The target is the ECF RNA polymerase sigma factor SigH from Planctomycetota.

Target sequence: MTESANPQSPNSPRDASESSSDSQKGVLADALDSSDPDTGEACSQESPPVDISDPAIIAQYEPYLRMLARTQMRRAYQAKIGASDMVQQAMLQAVQGLDGFRGATEAEFRAWLRQILARHLCHLDRDLHRDKRDIRREQSMEQKLAQSSMRLEGLLAGRGPTASQQFVLGENVIQVADAINRLPGTQADAVRLHYLDGLKLSEVAEQMGKSTGAVAGLLHRGMKTLRRQLG

Starting minibinder: SARAERHRRQADFLLAAARQIIEQGRAAGRYSDRQYRLLRKFLAHIERLEQEEGVEYSPEEQALIEEVREVIRAGR

Here is the predicted structure of the unmutated complex.
Amino acid sequence: MTESANPQSPNSPRDASESSSDSQKGVLADALDSSDPDTGEACSQESPPVDISDPAIIAQYEPYLRMLARTQMRRAYQAKIGASDMVQQAMLQAVQGLDGFRGATEAEFRAWLRQILARHLCHLDRDLHRDKRDIRREQSMEQKLAQSSMRLEGLLAGRGPTASQQFVLGENVIQVADAINRLPGTQADAVRLHYLDGLKLSEVAEQMGKSTGAVAGLLHRGMKTLRRQLG
Amino acid sequence: SARAERHRRQADFLLAAARQIIEQGRAAGRYSDRQYRLLRKFLAHIERLEQEEGVEYSPEEQALIEEVREVIRAGR
């Protein structure tokens, strides 16, 4: 698209600062204080089988992929290409590559879809750096999406009458992502930055150009809405 | 509504996926068994979204759907 726009390179230091992930999501989420940094293996053990005999199942993951894309596509990206367009491109690629999916579980299928999405997100960046391919950017983007997905799963932990009734992770993950997508714009931004991208309250405030008090209010209202929609 | 918007996006995806398969088959001069199965599955969902969820298809989208039906009918 803008191959000659080298001065506006997205090669900003912001990408480096996000590597300092921090589990500060417990401050406003007393009812959502369920983050578990070592849960990756437990979640995969409980993941149900995925049935890919109907490839239209990929369409069911659109809200999940869109939420993840929006977490990584800041306002400037969305002005050029919307998250929905990027997700549709990723889903079309997933249809073409479905024979290559080697997993068996829904969690593995989500991971496979995240890998495809990460490539498409990196392709957007690469339009500005045509003469270089950086596999580290693709790996880093996939790691960010995986971390956001893990944090999304953490928002589900402890909800509902019993823990066993909360083990339909695939449907619940999609439902939570859809609910976040439906939040009013600034509330959605605050929730994604703080809870899914792991930024501290002060970092969210800086990125949004708001006071920490204003961000706390946005998070409070956003989480109240999510509890109501998901309860 | 949010539900209607989600169904529209699902329809957009299914139509785009079906179009890609049609284009691939035209370029190759034939469709594989997998491509026929994909088209049948996508068509079933496209029709369900219209009949059960109220999705409306434009004349251009209806033409694509009819082309998919024609390819399926000629297959096997």

All structures and binding outcomes here are computed, reflecting a model's assessment of the interface rather than measurement.

The binder replacement R9E is predicted to be neutral. In the first helix, R9 forms a salt bridge with target E62 but also lies near the positive target R66, whereas glutamate makes no lasting contact. Losing an attraction and a repulsion together may even out, and binder Q24 gains a hydrogen bond to target Q96. The starting design remains the incumbent.

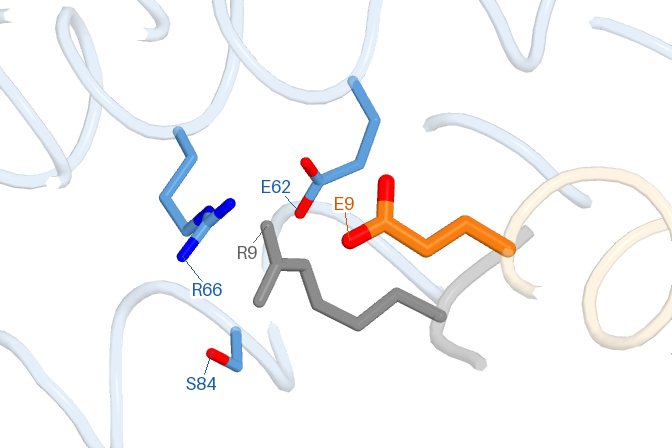
R9E, with the old side chain in gray, the new in orange, and target E62, R66 and S84 in blue. Here and below, any dashes link polar atoms that lie close in one sampled model; only those that persist from model to model count as bonds in the text.

Combining R3A, D12Y and R76Q gives a predicted gain. Positions 3 and 76 have no steady partner before or after, but in the first helix Y12 reaches target Q88, which aspartate did not engage. The added ring is the likeliest cause, although its effect is not isolated. All three replacements pass into the new incumbent.

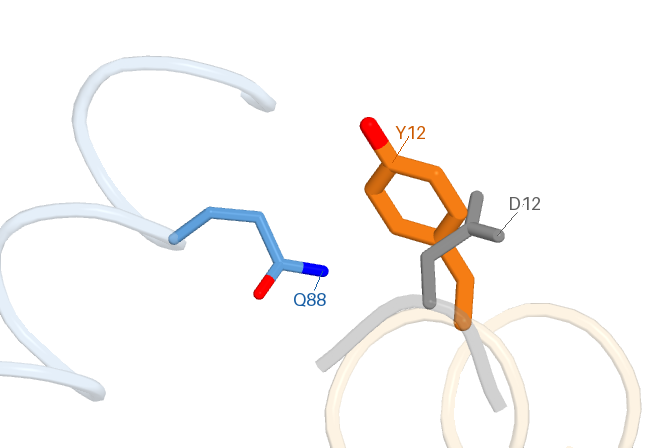
D12Y beside target Q88.

E5V with F13E is predicted to be strongly deleterious. E5 only grazes target R182, while F13 sits among target I58, A59, Q88, M91, L92 and V95. The variant cannot be placed reliably on the target, plausibly because a carboxylate is costly to bury in this largely nonpolar patch, though E5V may contribute.

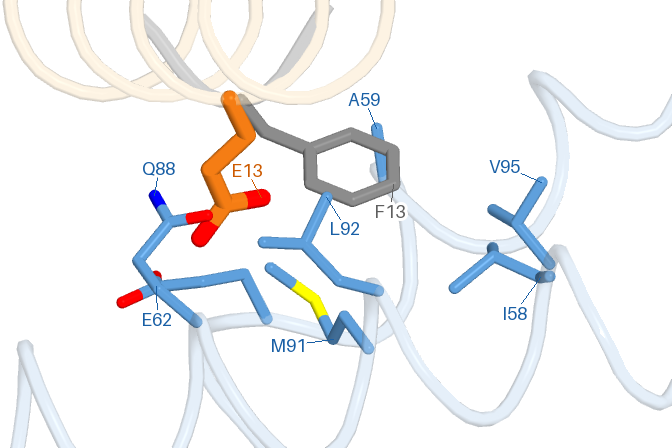
F13E overlaid on the incumbent's pose, among target I58, A59, E62, Q88, M91, L92 and V95.

F13W alone brings a predicted loss. Tryptophan retains most of phenylalanine's neighbors but gives up target L92. The patch appears to select for shape as well as hydrophobicity, with the larger ring fitting less well.

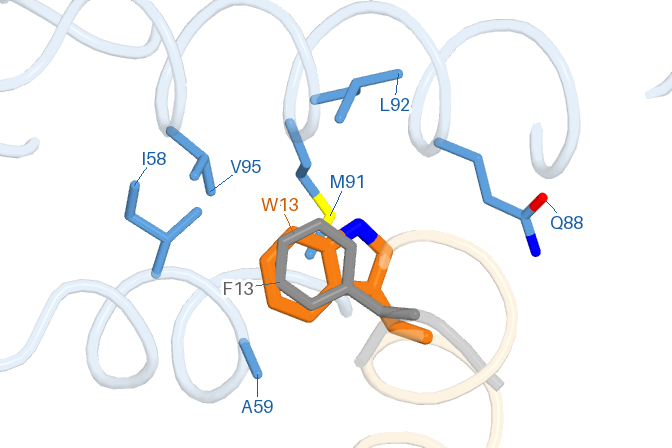
F13W with target I58, A59, Q88, M91, L92 and V95.

In the binder's second helix, F42S is predicted to be deleterious. Phenylalanine covers target P55, A56 and V95, while the small, polar serine merely brushes P55. New polar contacts form elsewhere, including a salt bridge from binder R37 to target D99, but binder R9 loses its bridge to target D178. The rearrangement apparently cannot make up for the missing nonpolar surface.

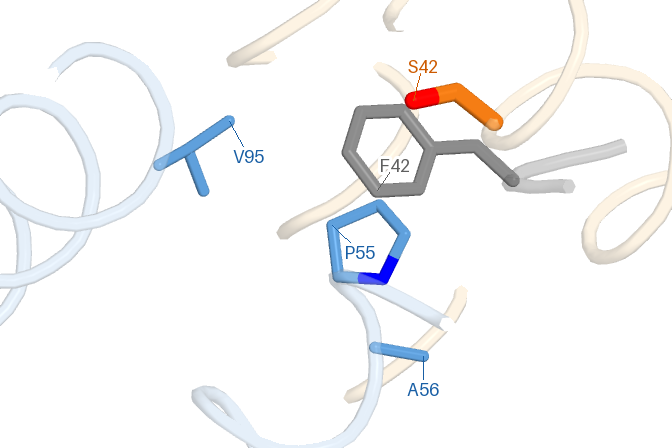
F42S facing target P55, A56 and V95.

A large predicted loss follows R34I, also in the second helix. Arginine lies against target D99, pairs with its charge and donates a hydrogen bond to the backbone of target V95. Isoleucine can supply neither polar interaction, which probably explains why no credible binding arrangement emerges.

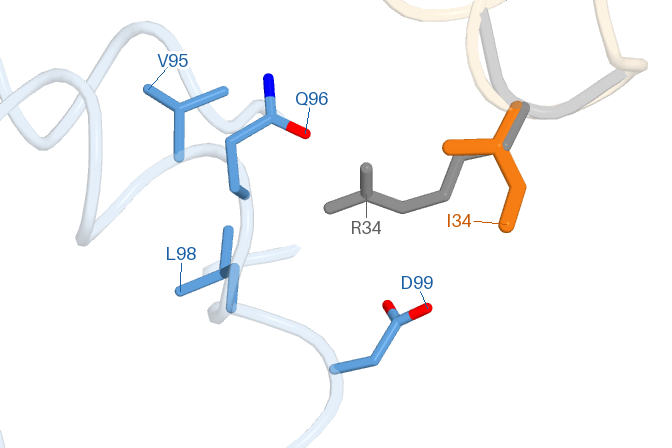
R34I superposed on the incumbent's pose, near target V95, Q96, L98 and D99.

The variant carrying F13S, Q20F and R34Y is predicted to be severely deleterious. It removes the ring that fills the nonpolar patch, the amide that hydrogen-bonds to target Q96 and the charge that pairs with target D99. Its position on the target is uncertain, and the damage cannot be apportioned among the three.

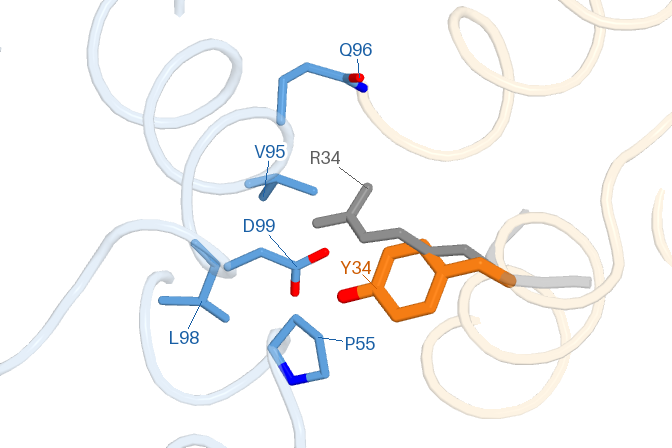
R34Y laid onto the incumbent's pose, with target P55, V95, Q96, L98 and D99.

Pairing R34F with F42L produces a large predicted loss. Phenylalanine at 34 offers bulk without arginine's charge or hydrogen-bond donors, and leucine at 42 presents less surface toward target P55, A56 and V95. No dependable complex is modelled.

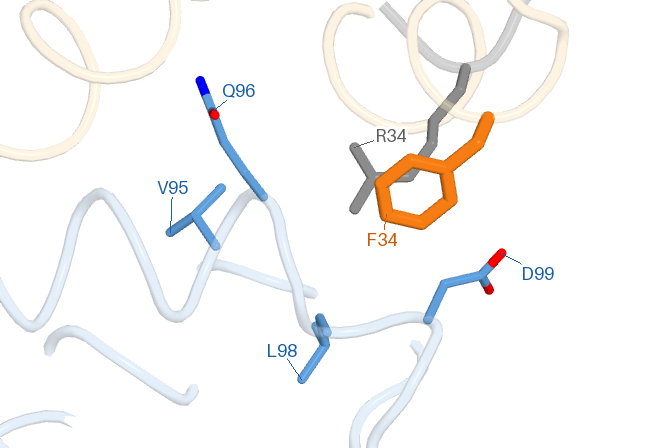
R34F near target V95, Q96, L98 and D99.

By itself, F42L is predicted to be deleterious. Leucine keeps none of the ring's steady contacts, suggesting that this position needs reach as well as nonpolar character. The loss is milder than that of the pair, which implicates R34F in the additional damage.

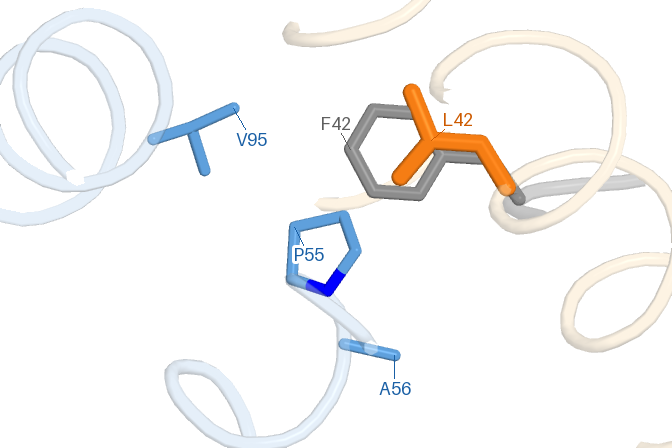
F42L opposite target P55, A56 and V95.

For R34V, the predicted loss is large. The short, branched valine cannot reproduce the bonds to target D99 and the V95 backbone, and, as with isoleucine, the binder finds no convincing placement.

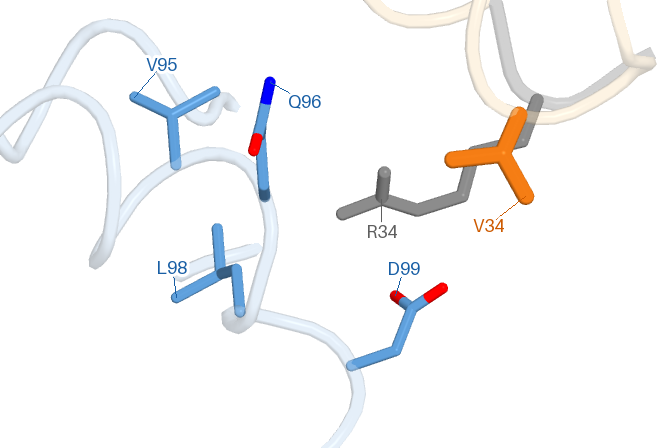
R34V alongside target V95, Q96, L98 and D99.

Q20T together with R34V is predicted to be strongly deleterious too. Threonine may be too short to preserve glutamine's hydrogen bond to target Q96, but the complex is too uncertain to tell. Since R34V alone suffices for such a loss, the variant shows only that Q20T does not rescue it.

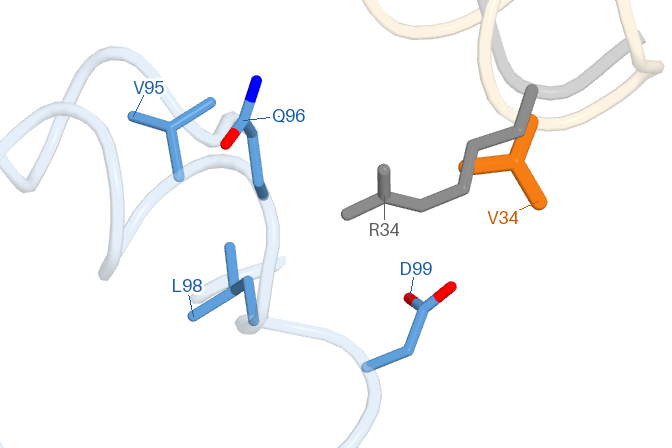
R34V in the variant with Q20T, shown with target V95, Q96, L98 and D99.

R9M with R34K yields a predicted loss. Methionine only skims target E62, giving up the salt bridges R9 makes to target E62 and D178. Lysine hydrogen-bonds to the backbone of target Q96 instead of V95 and no longer pairs with D99. This variant fares better than those with an uncharged residue at 34, so a positive hydrogen-bond donor may preserve part of arginine's role, but either replacement could account for the shortfall.

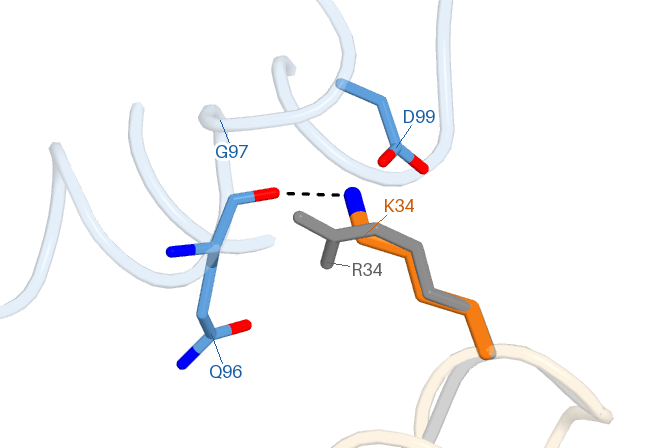
R34K with the old binder laid onto the new pose, near target Q96, G97 and D99.

H45N, in the second helix, is predicted to be beneficial. Asparagine keeps histidine's hydrogen bond and packing with target D54 while releasing target A56. Elsewhere, binder Q10 meets A56, and binder Q24 and R34 gain hydrogen bonds to target Q96, the latter through the target's backbone. The compact amide may let both helices settle more favorably. This variant becomes the incumbent.

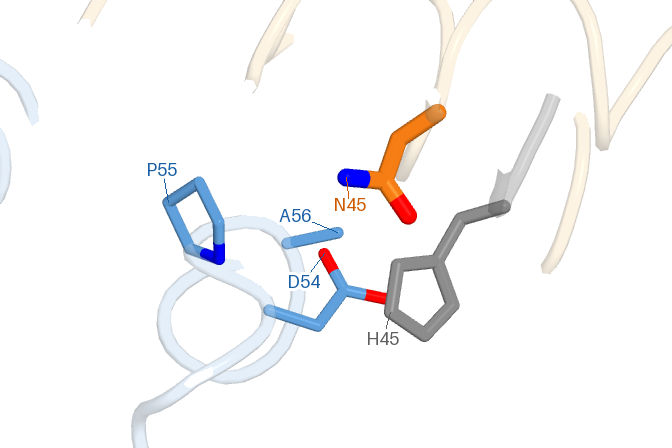
H45N next to target D54, P55 and A56.

Together, R9F, R37Y and L38W incur a large predicted loss. In the incumbent, R9 and L38 touch the target only lightly, while R37 forms a salt bridge with target D99. The variant has no well-defined bound position, perhaps because it loses that bridge or because its bulky rings crowd the interface.

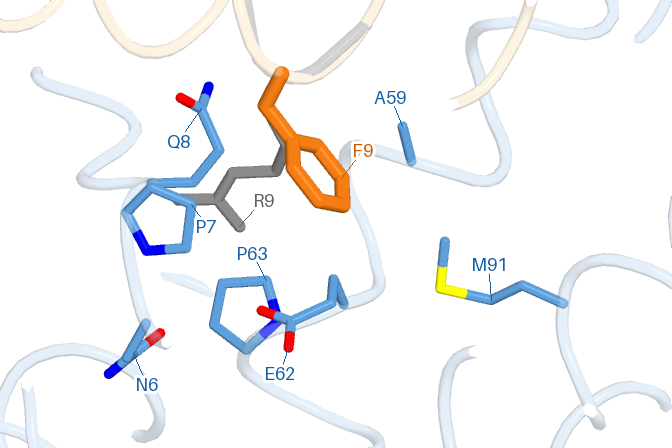
R9F overlaid on the incumbent's pose, with target residues including A59, E62, P63 and M91.

E23D with E53Q is predicted to be deleterious. Neither position, one in each interface helix, holds a steady contact with the target before or after, so the contacts leave this result unexplained.

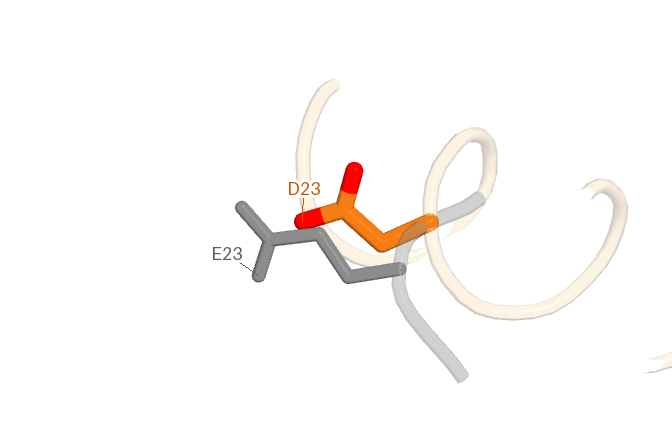
E23D, with no target residue close enough to draw.

The combination of Y12D and L14Y leads to a large predicted loss. Position 12 only grazes target Q88 with either side chain here. L14 rests on target P55 and A56, whereas tyrosine keeps only A56, and binder F13, Q24 and F42 also lose contacts. A ring at 14 may disturb the seating of the helices, though the return to aspartate at 12 could share the blame.

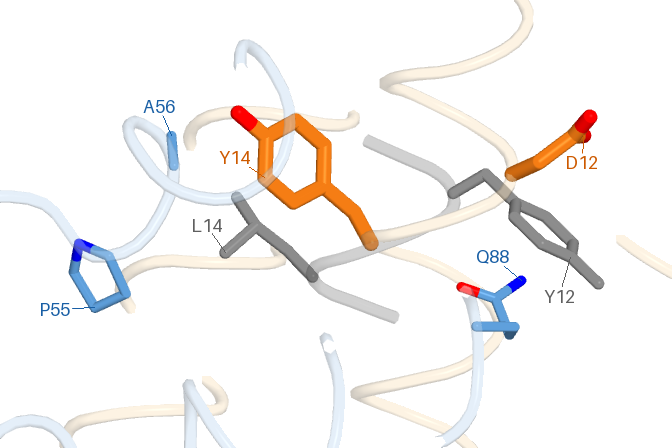
L14Y and Y12D with target P55, A56 and Q88.

A16Y with R48H delivers a predicted gain. In the first helix, alanine scarcely reaches target Q88 and L92, while tyrosine lies against both. In the second, histidine gives up R48's salt bridge to target D54. The binder shifts, bringing its A2 against target R182 and losing the hydrogen bond from its Q20 to target Q96. The new aromatic packing plausibly outweighs the lost bonds, although neither replacement is tested alone. Both enter the incumbent.

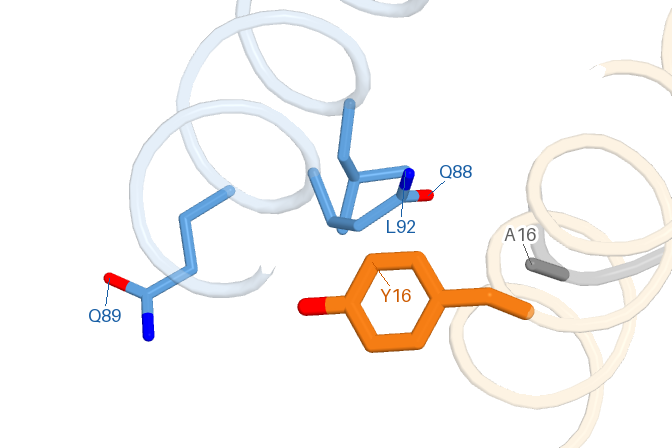
A16Y beside target Q88, Q89 and L92.

The reversion N45H is predicted to be strongly deleterious. Both side chains hydrogen-bond to target D54 and touch target A56, and histidine adds packing against D54, so local contacts do not account for the loss. Farther away, binder R9 loses its salt bridge to target D178, hinting that the size of residue 45 influences how the whole binder sits.

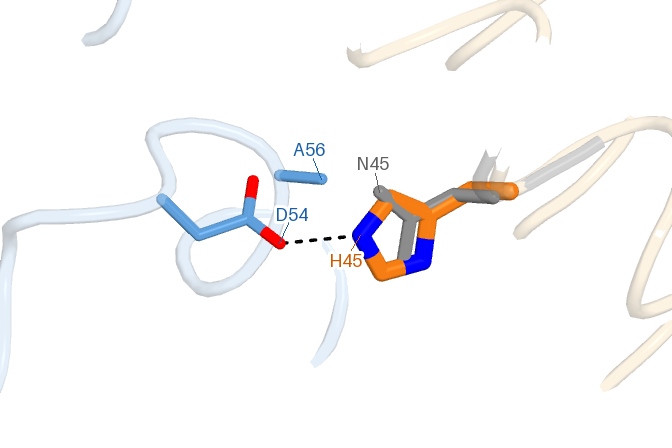
N45H with target D54 and A56.

The best design overall carries R3A, D12Y, A16Y, H45N, R48H and R76Q. It shows a large predicted gain over the start, and its interface is modelled with confidence.

Final sequence: SAAAERHRRQAYFLLYAARQIIEQGRAAGRYSDRQYRLLRKFLANIEHLEQEEGVEYSPEEQALIEEVREVIRAGQ

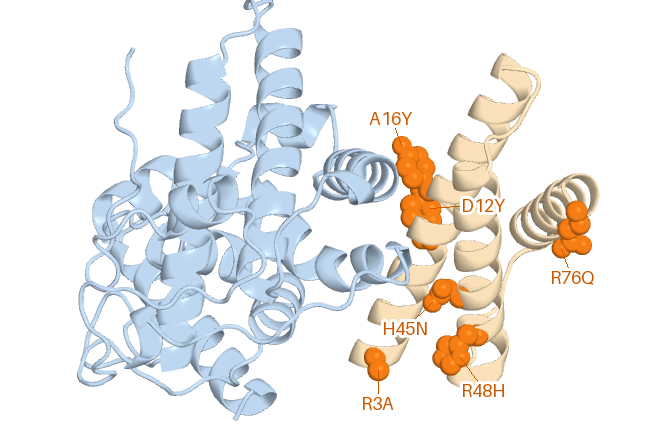
The final complex, with the target in pale blue, the binder in pale orange and side chains that differ from the start as orange spheres.

Against this target, the predictions favor an aromatic core flanked by polar anchors. Binder position 13 prefers phenylalanine for the patch around target A59, M91, L92 and V95, and position 42 prefers phenylalanine to reach V95. Tyrosines at 12 and 16, each introduced alongside other replacements, extend the packing over target Q88 and L92. On one flank, position 34 favors arginine, which engages target D99 and the neighboring backbone at once. On the other, position 45 favors asparagine over histidine as the partner of target D54.

The predictions argue most consistently against nonpolar or aromatic residues at binder position 34. They also disfavor tryptophan at 13 and serine or leucine at 42. Polar residues at 13, tyrosine at 14 and added rings at 9, 37 and 38 look unfavorable as well, though that evidence comes only from combined replacements.